The target was a bacterial BrnT family toxin with the sequence: MKIEFDSNKSEKNSQERGLPFDNVKAFDWQTAVIIPDVRFDYPEPRLTATGFIDERLYVICFTLIAQGISVISFRKANKREVKKYEQQKSFSR

The starting antibody Fv, numbered sequentially along each chain, was: VH: EVQLVQSGAEVKKPGSSVKVSCKASGGIFFDGYYSWVRQAPGQGLEWMGGIIPVFDITNYAQKFQGRVTITADESTSTAYMELSSLRSEDTAVYYCARGPLDPRDKGPSWGQGTLVTVSS VL: NFMLTQPHSVSESPGKTVTISCTRSSGFDDGDSVYWYQQRPGSAPTTVIYRNDDRASGVPDRFSGSIDSSSNSASLTISGLKTEDEADYYCQSEQAYFKYVVFGGGTKLTVL

In silico complex, binder last:
């Protein structure tokens, strides 16, 4: 899967959150929860994925590109998002 | 606008496996979500699982976990469903359906169905 | 896992309005959508409604979909019923963008 991003946004995110966008390469898509963002009429469709890198949950906001994604934002999941993920994981049984 | 053409009907013996193909045309294969849904005679629609090729994600219904394998071949724009350890209860029409990953696009397209008959 | 419950059958006269319900055993989450499919005898299903209330291409505007979050339900409404509307109708709901998909049991619509 191709992963693209704005290098300035990635550097800012690295400085502010310790999360360069390259770390998205380690994201576990198989167990991720993906939700489309239809709240606004964006120029391109936006999706969010909540999933693990190692043992911690993260949230990636991204758009689809040919054979991959373009990362918009990347952060740790908050407590509400962790709880929601756990409920949805419970349903997948 | 995406068209889905499935492989032809099959007659199988109990204990064997079947692999049904679903070829997509008229769109981009890689950016779709592909479901496999079956329908036994006189029964309703039953989701078996699906694949999202761009993410290499496969999801299976619990009932079929361990017996079904869903794959995609990007080079031929074809999704596959293989069901193993066949029983007479697996006699059904097997459908593929494709929805776009972009939620603002049109809804799912359906294949024509593939009849699989399991008899001794 | 959740379940979707539909009435087994509904019937109504030509020109009238029918509503087919689809109740989900658990509440809808963000990004969960309801789809409606029509299946005539001997044919593959076709999409009527996607993303709760959007009509598929070529579907007449007398078909409409809705969601009621307070009752965990969706509805397909067909006004101005025609004999050609006689078919089986299935609702489908998903969780987590097709990670988990369930179909309702189907509703046989008879137009008398």
């Amino acid at each position: 899967m191709k992963i693209e991003f704005d290098s300035n946004k990635s550097e800012k995110n690295s400085q502010e959150r310790g999360l360069p966008f390259d770390n998205v390469k380690a994201f576990d898509w198989q167990t991720a929860v993906i939700i489309p963002d239809v709240r606004f009429d964006y120029p391109e469709p936006r999706l969010t994925a909540t999933g693990f890198i190692d043992e911690r949950l993260y949230v990636i906001c991204f758009t689809l590109i040919a054979q991959g994604i373009s990362v918009i934002s990347f952060r740790k999941a908050n407590k509400r998002e962790v709880k929601k993920y756990e409920q949805q994981k419970s349903f997948s049984r | 606008e995406v068209q889905l053409v499935q492989s032809g009907a099959e007659v199988k013996k109990p204990g064997s496996s079947v692999k049904v193909s679903c070829k997509a045309s008229g769109g981009i294969f890689f950016d779709g979500y592909y479901s496999w849904v079956r329908q036994a005679p006189g029964q309703g629609l039953e989701w078996m699982g699906g694949i999202i090729p761009v993410f290499d994600i496969t999801n299976y219904a619990q009932k079929f976990q361990g017996r079904v394998t869903i794959t995609a071949d990007e080079s031929t724009s074809t999704a596959y469903m293989e069901l193993s350890s066949l029983r007479s209860e697996d006699t059904a029409v097997y459908y593929c359906a494709r929805g776009p990953l972009d939620p603002r696009d049109k809804g799912p397209s359906w294949g024509q169905g593939t009849l699989v008959t399991v008899s001794s | 896992n959740f379940m979707l419950t539909q009435p087994h059958s509904v019937s109504e006269s030509p020109g009238k309005t029918v509503t087919i319900s689809c109740t989900r055993s658990s509440g809808f989450d963000d990004g969960d959508s309801v789809y409606w499919y029509q299946q005539r005898p001997g044919s593959a299903p076709t999409t009527v409604i996607y993303r709760n209330d959007d009509r598929a291409s070529g579907v007449p505007d007398r078909f409409s979909g809705s969601i009621d979050s307070s009752s965990n339900s969706a509805s397909l409404t067909i006004s101005g019923l025609k004999t050609e509307d006689e078919a089986d109708y299935y609702c489908q709901s998903e969780q987590a963008y097709f990670k988990y998909v369930v179909f309702g049991g189907g509703t046989k619509l008879t137009v008398l």

All structures, and all judgments of whether a mutation strengthened, weakened or maintained binding, were computed rather than measured.

The first variant carried heavy P103L, and its predicted effect was neutral. Pro103, in CDR-H3, had rested against target Pro36, Val38 and Pro45, whereas leucine reached only Pro36. Light Asn1 also lost a hydrogen bond to the backbone of target Arg93. These contacts appeared dispensable, and the starting design remained the parent.

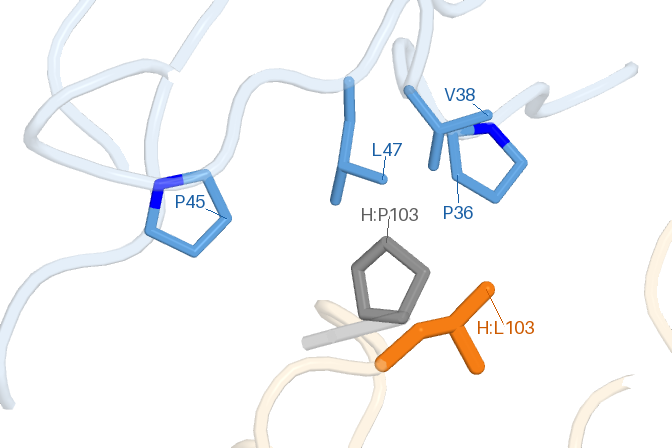
Heavy P103L is shown with the old side chain in gray, the new one in orange, and target Pro36, Val38, Pro45 and Leu47 in blue. In every panel, a dashed line is a polar contact in that particular model; the description keeps to bonds found in a majority of the models.

Heavy D31H, in CDR-H1, had a positive predicted effect. The aspartate had made no stable contact with the toxin, but histidine lay against target Leu64 and formed a hydrogen bond to the backbone of Ile65. A ring with polar nitrogens plausibly suited a site where a hydrophobic side chain adjoined exposed backbone. Although light Asn1 again lost its bond to target Arg93, this variant became the parent.

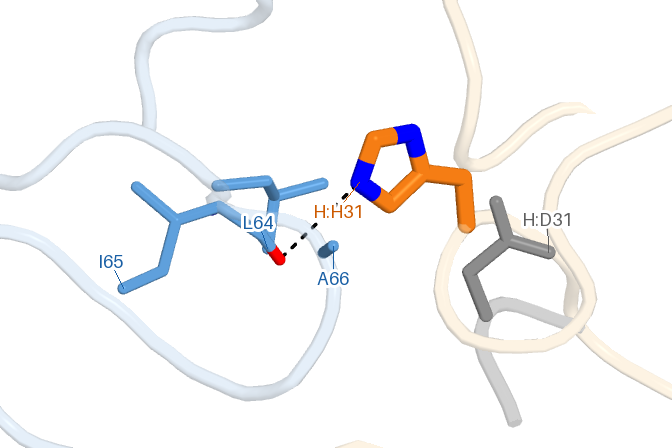
Heavy D31H is shown beside target Leu64, Ile65 and Ala66.

When heavy L101Y was combined with light Y97M, the predicted effect was negative. In CDR-H3, Tyr101 kept the leucine's contact with target Leu64 and added Leu47. In CDR-L3, Met97 retained target Ile34 and Pro36 and likewise reached Leu47. The added contacts did not explain the decline, which could not be assigned to either mutation alone, and neither was kept.

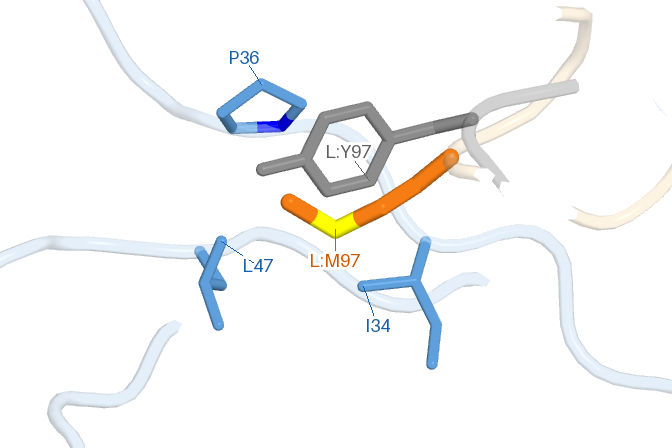
Light Y97M is shown with target Ile34, Pro36 and Leu47.

The predicted effect of light K99T, in CDR-L3, was negligible. Lysine had hydrogen-bonded to the backbone of target Ala32 and touched Ser92, while the shorter threonine met Gln88 instead. The exchange seemed roughly even, and the parent was retained.

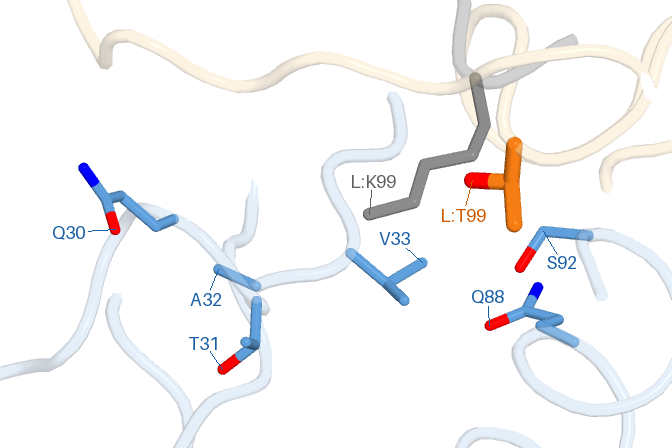
Light K99T is shown near target Ala32, Gln88 and Ser92.

Heavy F30Y was neutral in its predicted effect and was not adopted. Either ring at this CDR-H1 position leaned on target Gln67, and the added hydroxyl found no hydrogen-bonding partner on the toxin. Elsewhere, heavy Pro103 gained contact with target Val38, without evident benefit.

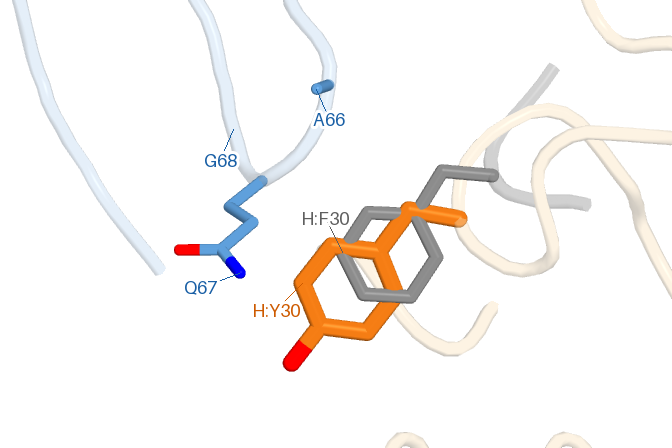
Heavy F30Y is shown beside target Ala66, Gln67 and Gly68.

For heavy F55S, in CDR-H2, the predicted effect was strongly negative. Phe55 had occupied a hydrophobic patch formed by target Met1, Trp29, Ile34, Phe62 and Ile69. With serine in its place, the complex could no longer be modelled reliably. A small polar side chain could hardly cover that surface, which suggested that the phenylalanine anchored the interface. The parent kept Phe55.

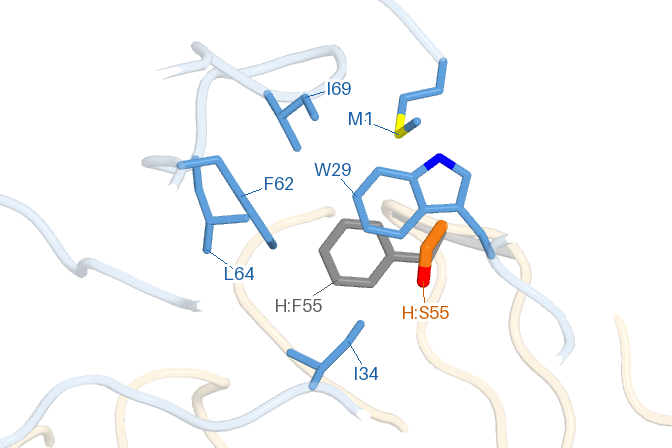
Heavy F55S is shown among target Met1, Trp29, Ile34, Phe62, Leu64 and Ile69.

Light A96V had no appreciable predicted effect. The CDR-L3 alanine had only grazed target Ile34, and the larger valine made contact with Gln88. A nonpolar group probably gained little against this polar helical residue, and alanine was retained.

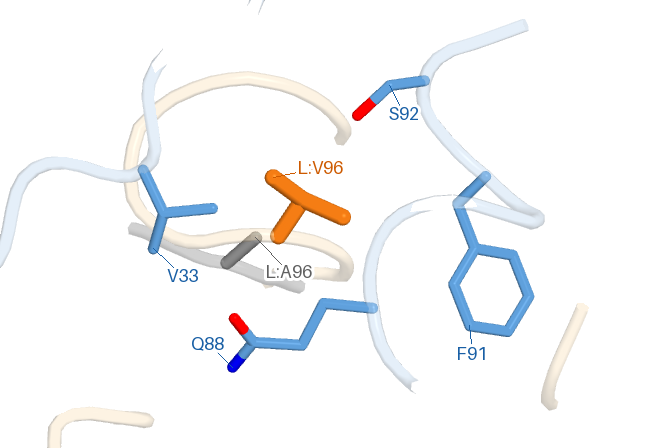
Light A96V is shown with target Val33, Gln88, Phe91 and Ser92.

The next variant paired heavy I28V with heavy T58Y, for a neutral predicted effect. Shortening residue 28 in CDR-H1 removed a marginal contact with target Ala66. In CDR-H2, Tyr58 preserved the threonine's hydrogen bond to target Gln30, which came from the antibody backbone and so needed no particular side chain, and also lay against that glutamine. Heavy Pro103 picked up target Val38, but neither mutation was carried forward.

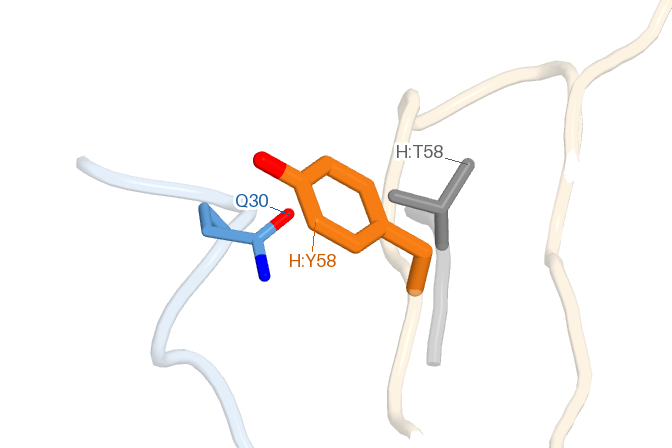
Heavy T58Y is shown next to target Gln30.

Together, heavy P103K and light Y97M produced a negative predicted effect. Heavy Pro103 had sat against target Pro45, which lysine scarcely reached, while light Met97 maintained the contacts with target Ile34 and Pro36. Heavy His31 additionally touched target Ile65. Both variants containing Y97M had fared worse, hinting that the aromatic ring mattered, but the mutation was never tested alone, and replacing a rigid proline with a flexible, charged residue might also have been costly. The pair was discarded.

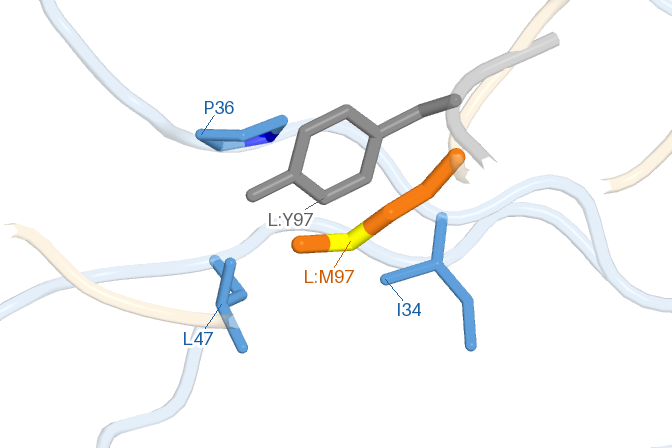
Light Y97M is shown against target Ile34, Pro36 and Leu47.

With heavy H31Y, the predicted effect was negative. Tyrosine kept the histidine's contact with target Leu64 and its bond to the Ile65 backbone, extended over Ile65 and Ala66, and added a bond to the Ala66 backbone. These richer contacts left the outcome unexplained, and histidine stayed.

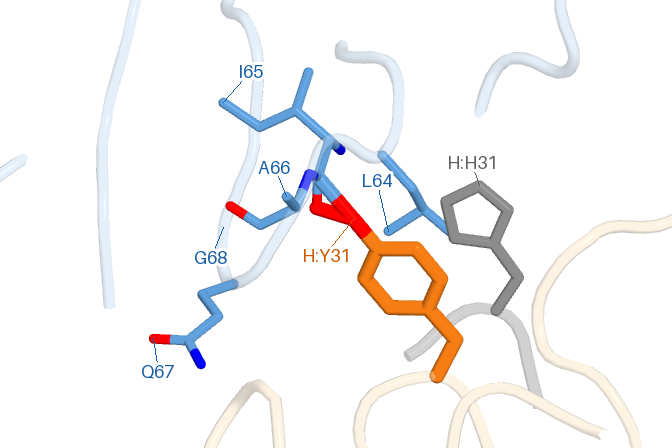
Heavy H31Y is shown along the target segment from Leu64 to Gly68.

At the same position, heavy H31W gave a neutral predicted effect. Tryptophan preserved the contact with target Leu64 and the bond to the Ile65 backbone, and also pressed against Pro45 and Ile65. Heavy Ile28, Ile57 and Pro103 gained contacts with target Ala66, Gln30 and Val38, respectively. Histidine and tryptophan both offer a ring NH, which may have suited this backbone better than the tyrosine hydroxyl did. Extra bulk brought no advantage, so the parent was unchanged.

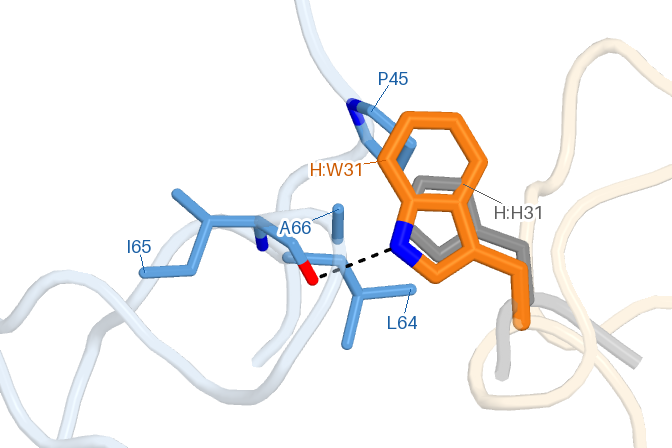
Heavy H31W is shown with target Pro45, Leu64, Ile65 and Ala66.

Little predicted effect followed from light Y97W. Tyrosine had covered target Ile34 and Pro36, whereas tryptophan met only Ile34. Heavy His31 gained contact with target Ile65, and heavy Pro103 lost target Pro45. A different aromatic ring was apparently tolerated here, though it was not adopted.

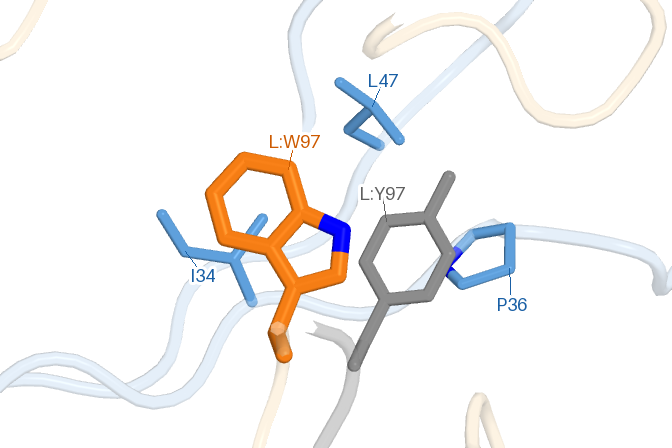
Light Y97W is shown beside target Ile34, Pro36 and Leu47.

Heavy V54I and light G31Y were introduced together, and the predicted effect was positive. In CDR-H2, Ile54 kept the valine's contact with target Gly68 but not that with Met1. In CDR-L1, where glycine had made no lasting contact, Tyr31 spanned target Val33 and Ile35 on a strand and Lys84 and Gln88 on a helix. Heavy Pro103 also gained target Val38. A broad ring with a polar tip seemed well matched to the mixed surface between strand and helix, although its contribution was not separated from that of Ile54. Both mutations passed into the new parent.

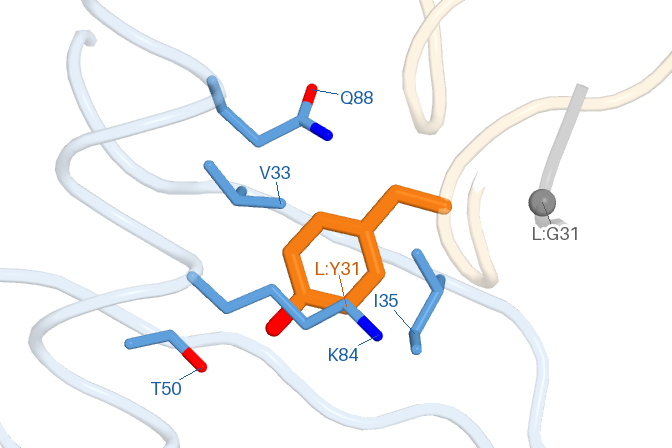
Light G31Y is shown among target Val33, Ile35, Thr50, Lys84 and Gln88.

Light D29G, also in CDR-L1, had a negligible predicted effect. Aspartate had lain against target Lys84, and glycine made no persistent contact. Light Asp30 and Tyr31 still engaged that lysine, perhaps making the lost contact redundant. The parent retained Asp29.

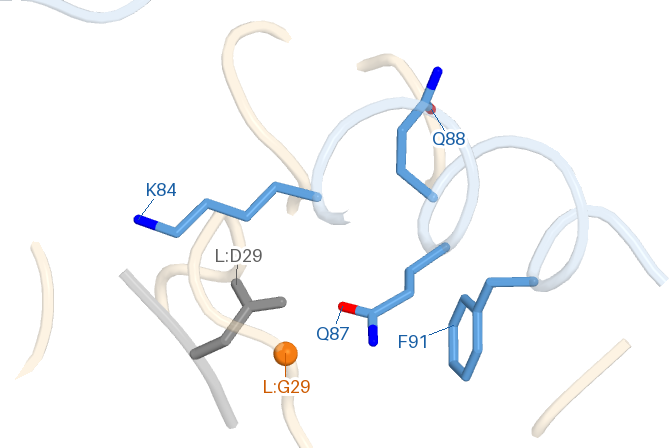
Light D29G is shown near target Lys84, Gln87, Gln88 and Phe91.

For heavy I57T, in CDR-H2, the predicted effect was neutral. Isoleucine had rested on target Trp29, whereas threonine hydrogen-bonded to its backbone and touched Gln30. Heavy Arg104 also gained a bond to the backbone of target Tyr42. The polar interactions seemingly offset the lost hydrophobic contact, and the mutation was not kept.

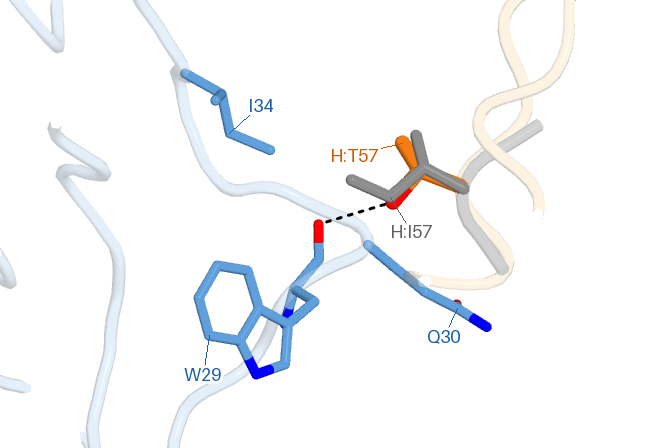
Heavy I57T is shown with target Trp29, Gln30 and Ile34.

Light F98L yielded a positive predicted effect. Neither side chain at this CDR-L3 position made stable contact with the toxin, so the benefit was presumably indirect, perhaps through a shift in how the loops settled. Heavy Ile52 gained contact with target Ile34, while heavy Asp56 and light Gln95 formed hydrogen bonds to target Gln30 and Lys84, respectively. In exchange, heavy Thr58 lost its backbone bond to target Gln30, light Asp30 its salt bridge with target Lys84, and light Tyr31 its contact with target Gln88. The mutation was kept.

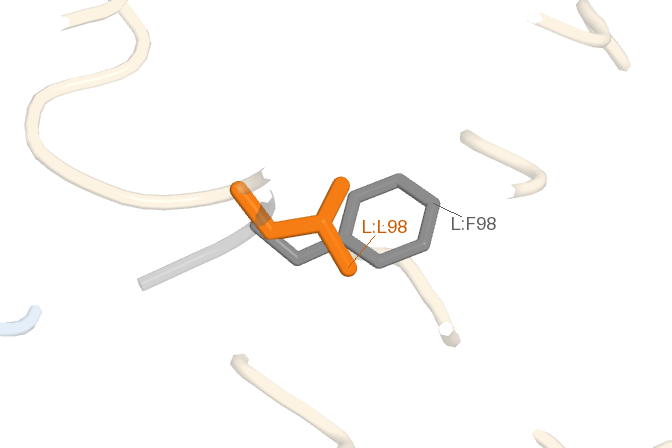
Light F98L is shown with no target residue close enough to be drawn.

This last variant, combining heavy D31H and V54I with light G31Y and F98L, was the best overall. Its interface was modelled with confidence, and its predicted binding was far better than that of the starting design.

Its sequence was: VH: EVQLVQSGAEVKKPGSSVKVSCKASGGIFFHGYYSWVRQAPGQGLEWMGGIIPIFDITNYAQKFQGRVTITADESTSTAYMELSSLRSEDTAVYYCARGPLDPRDKGPSWGQGTLVTVSS VL: NFMLTQPHSVSESPGKTVTISCTRSSGFDDYDSVYWYQQRPGSAPTTVIYRNDDRASGVPDRFSGSIDSSSNSASLTISGLKTEDEADYYCQSEQAYLKYVVFGGGTKLTVL

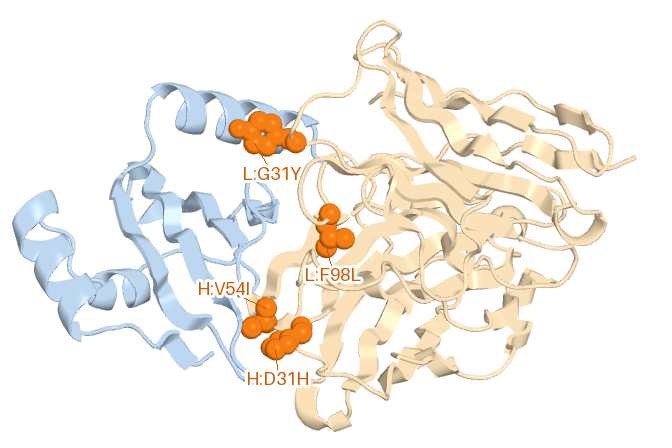
The final complex is shown with the target in pale blue, the antibody in pale orange, and the side chains that differ from the start as orange spheres.

Taken together, the predictions favored a large hydrophobic side chain at heavy position 55, where phenylalanine covered the patch around target Trp29, Ile34 and Phe62. At heavy position 31 they favored histidine or tryptophan, able both to lie against target Leu64 and to bond to the Ile65 backbone. Tyrosine or tryptophan served at light position 97 over target Ile34. Light Tyr31, bridging target Ile35 and Lys84, was favored in company with heavy Ile54, and leucine was preferred to phenylalanine at light position 98 despite making no stable contact. Heavy positions 30, 57 and 103 and light positions 29, 96 and 99 each tolerated a substitution. The changes to avoid, on these predictions, were serine at heavy position 55, tyrosine at heavy position 31, and light Met97 paired with heavy Tyr101 or Lys103. Additional contacts alone were an unreliable guide to better predicted binding.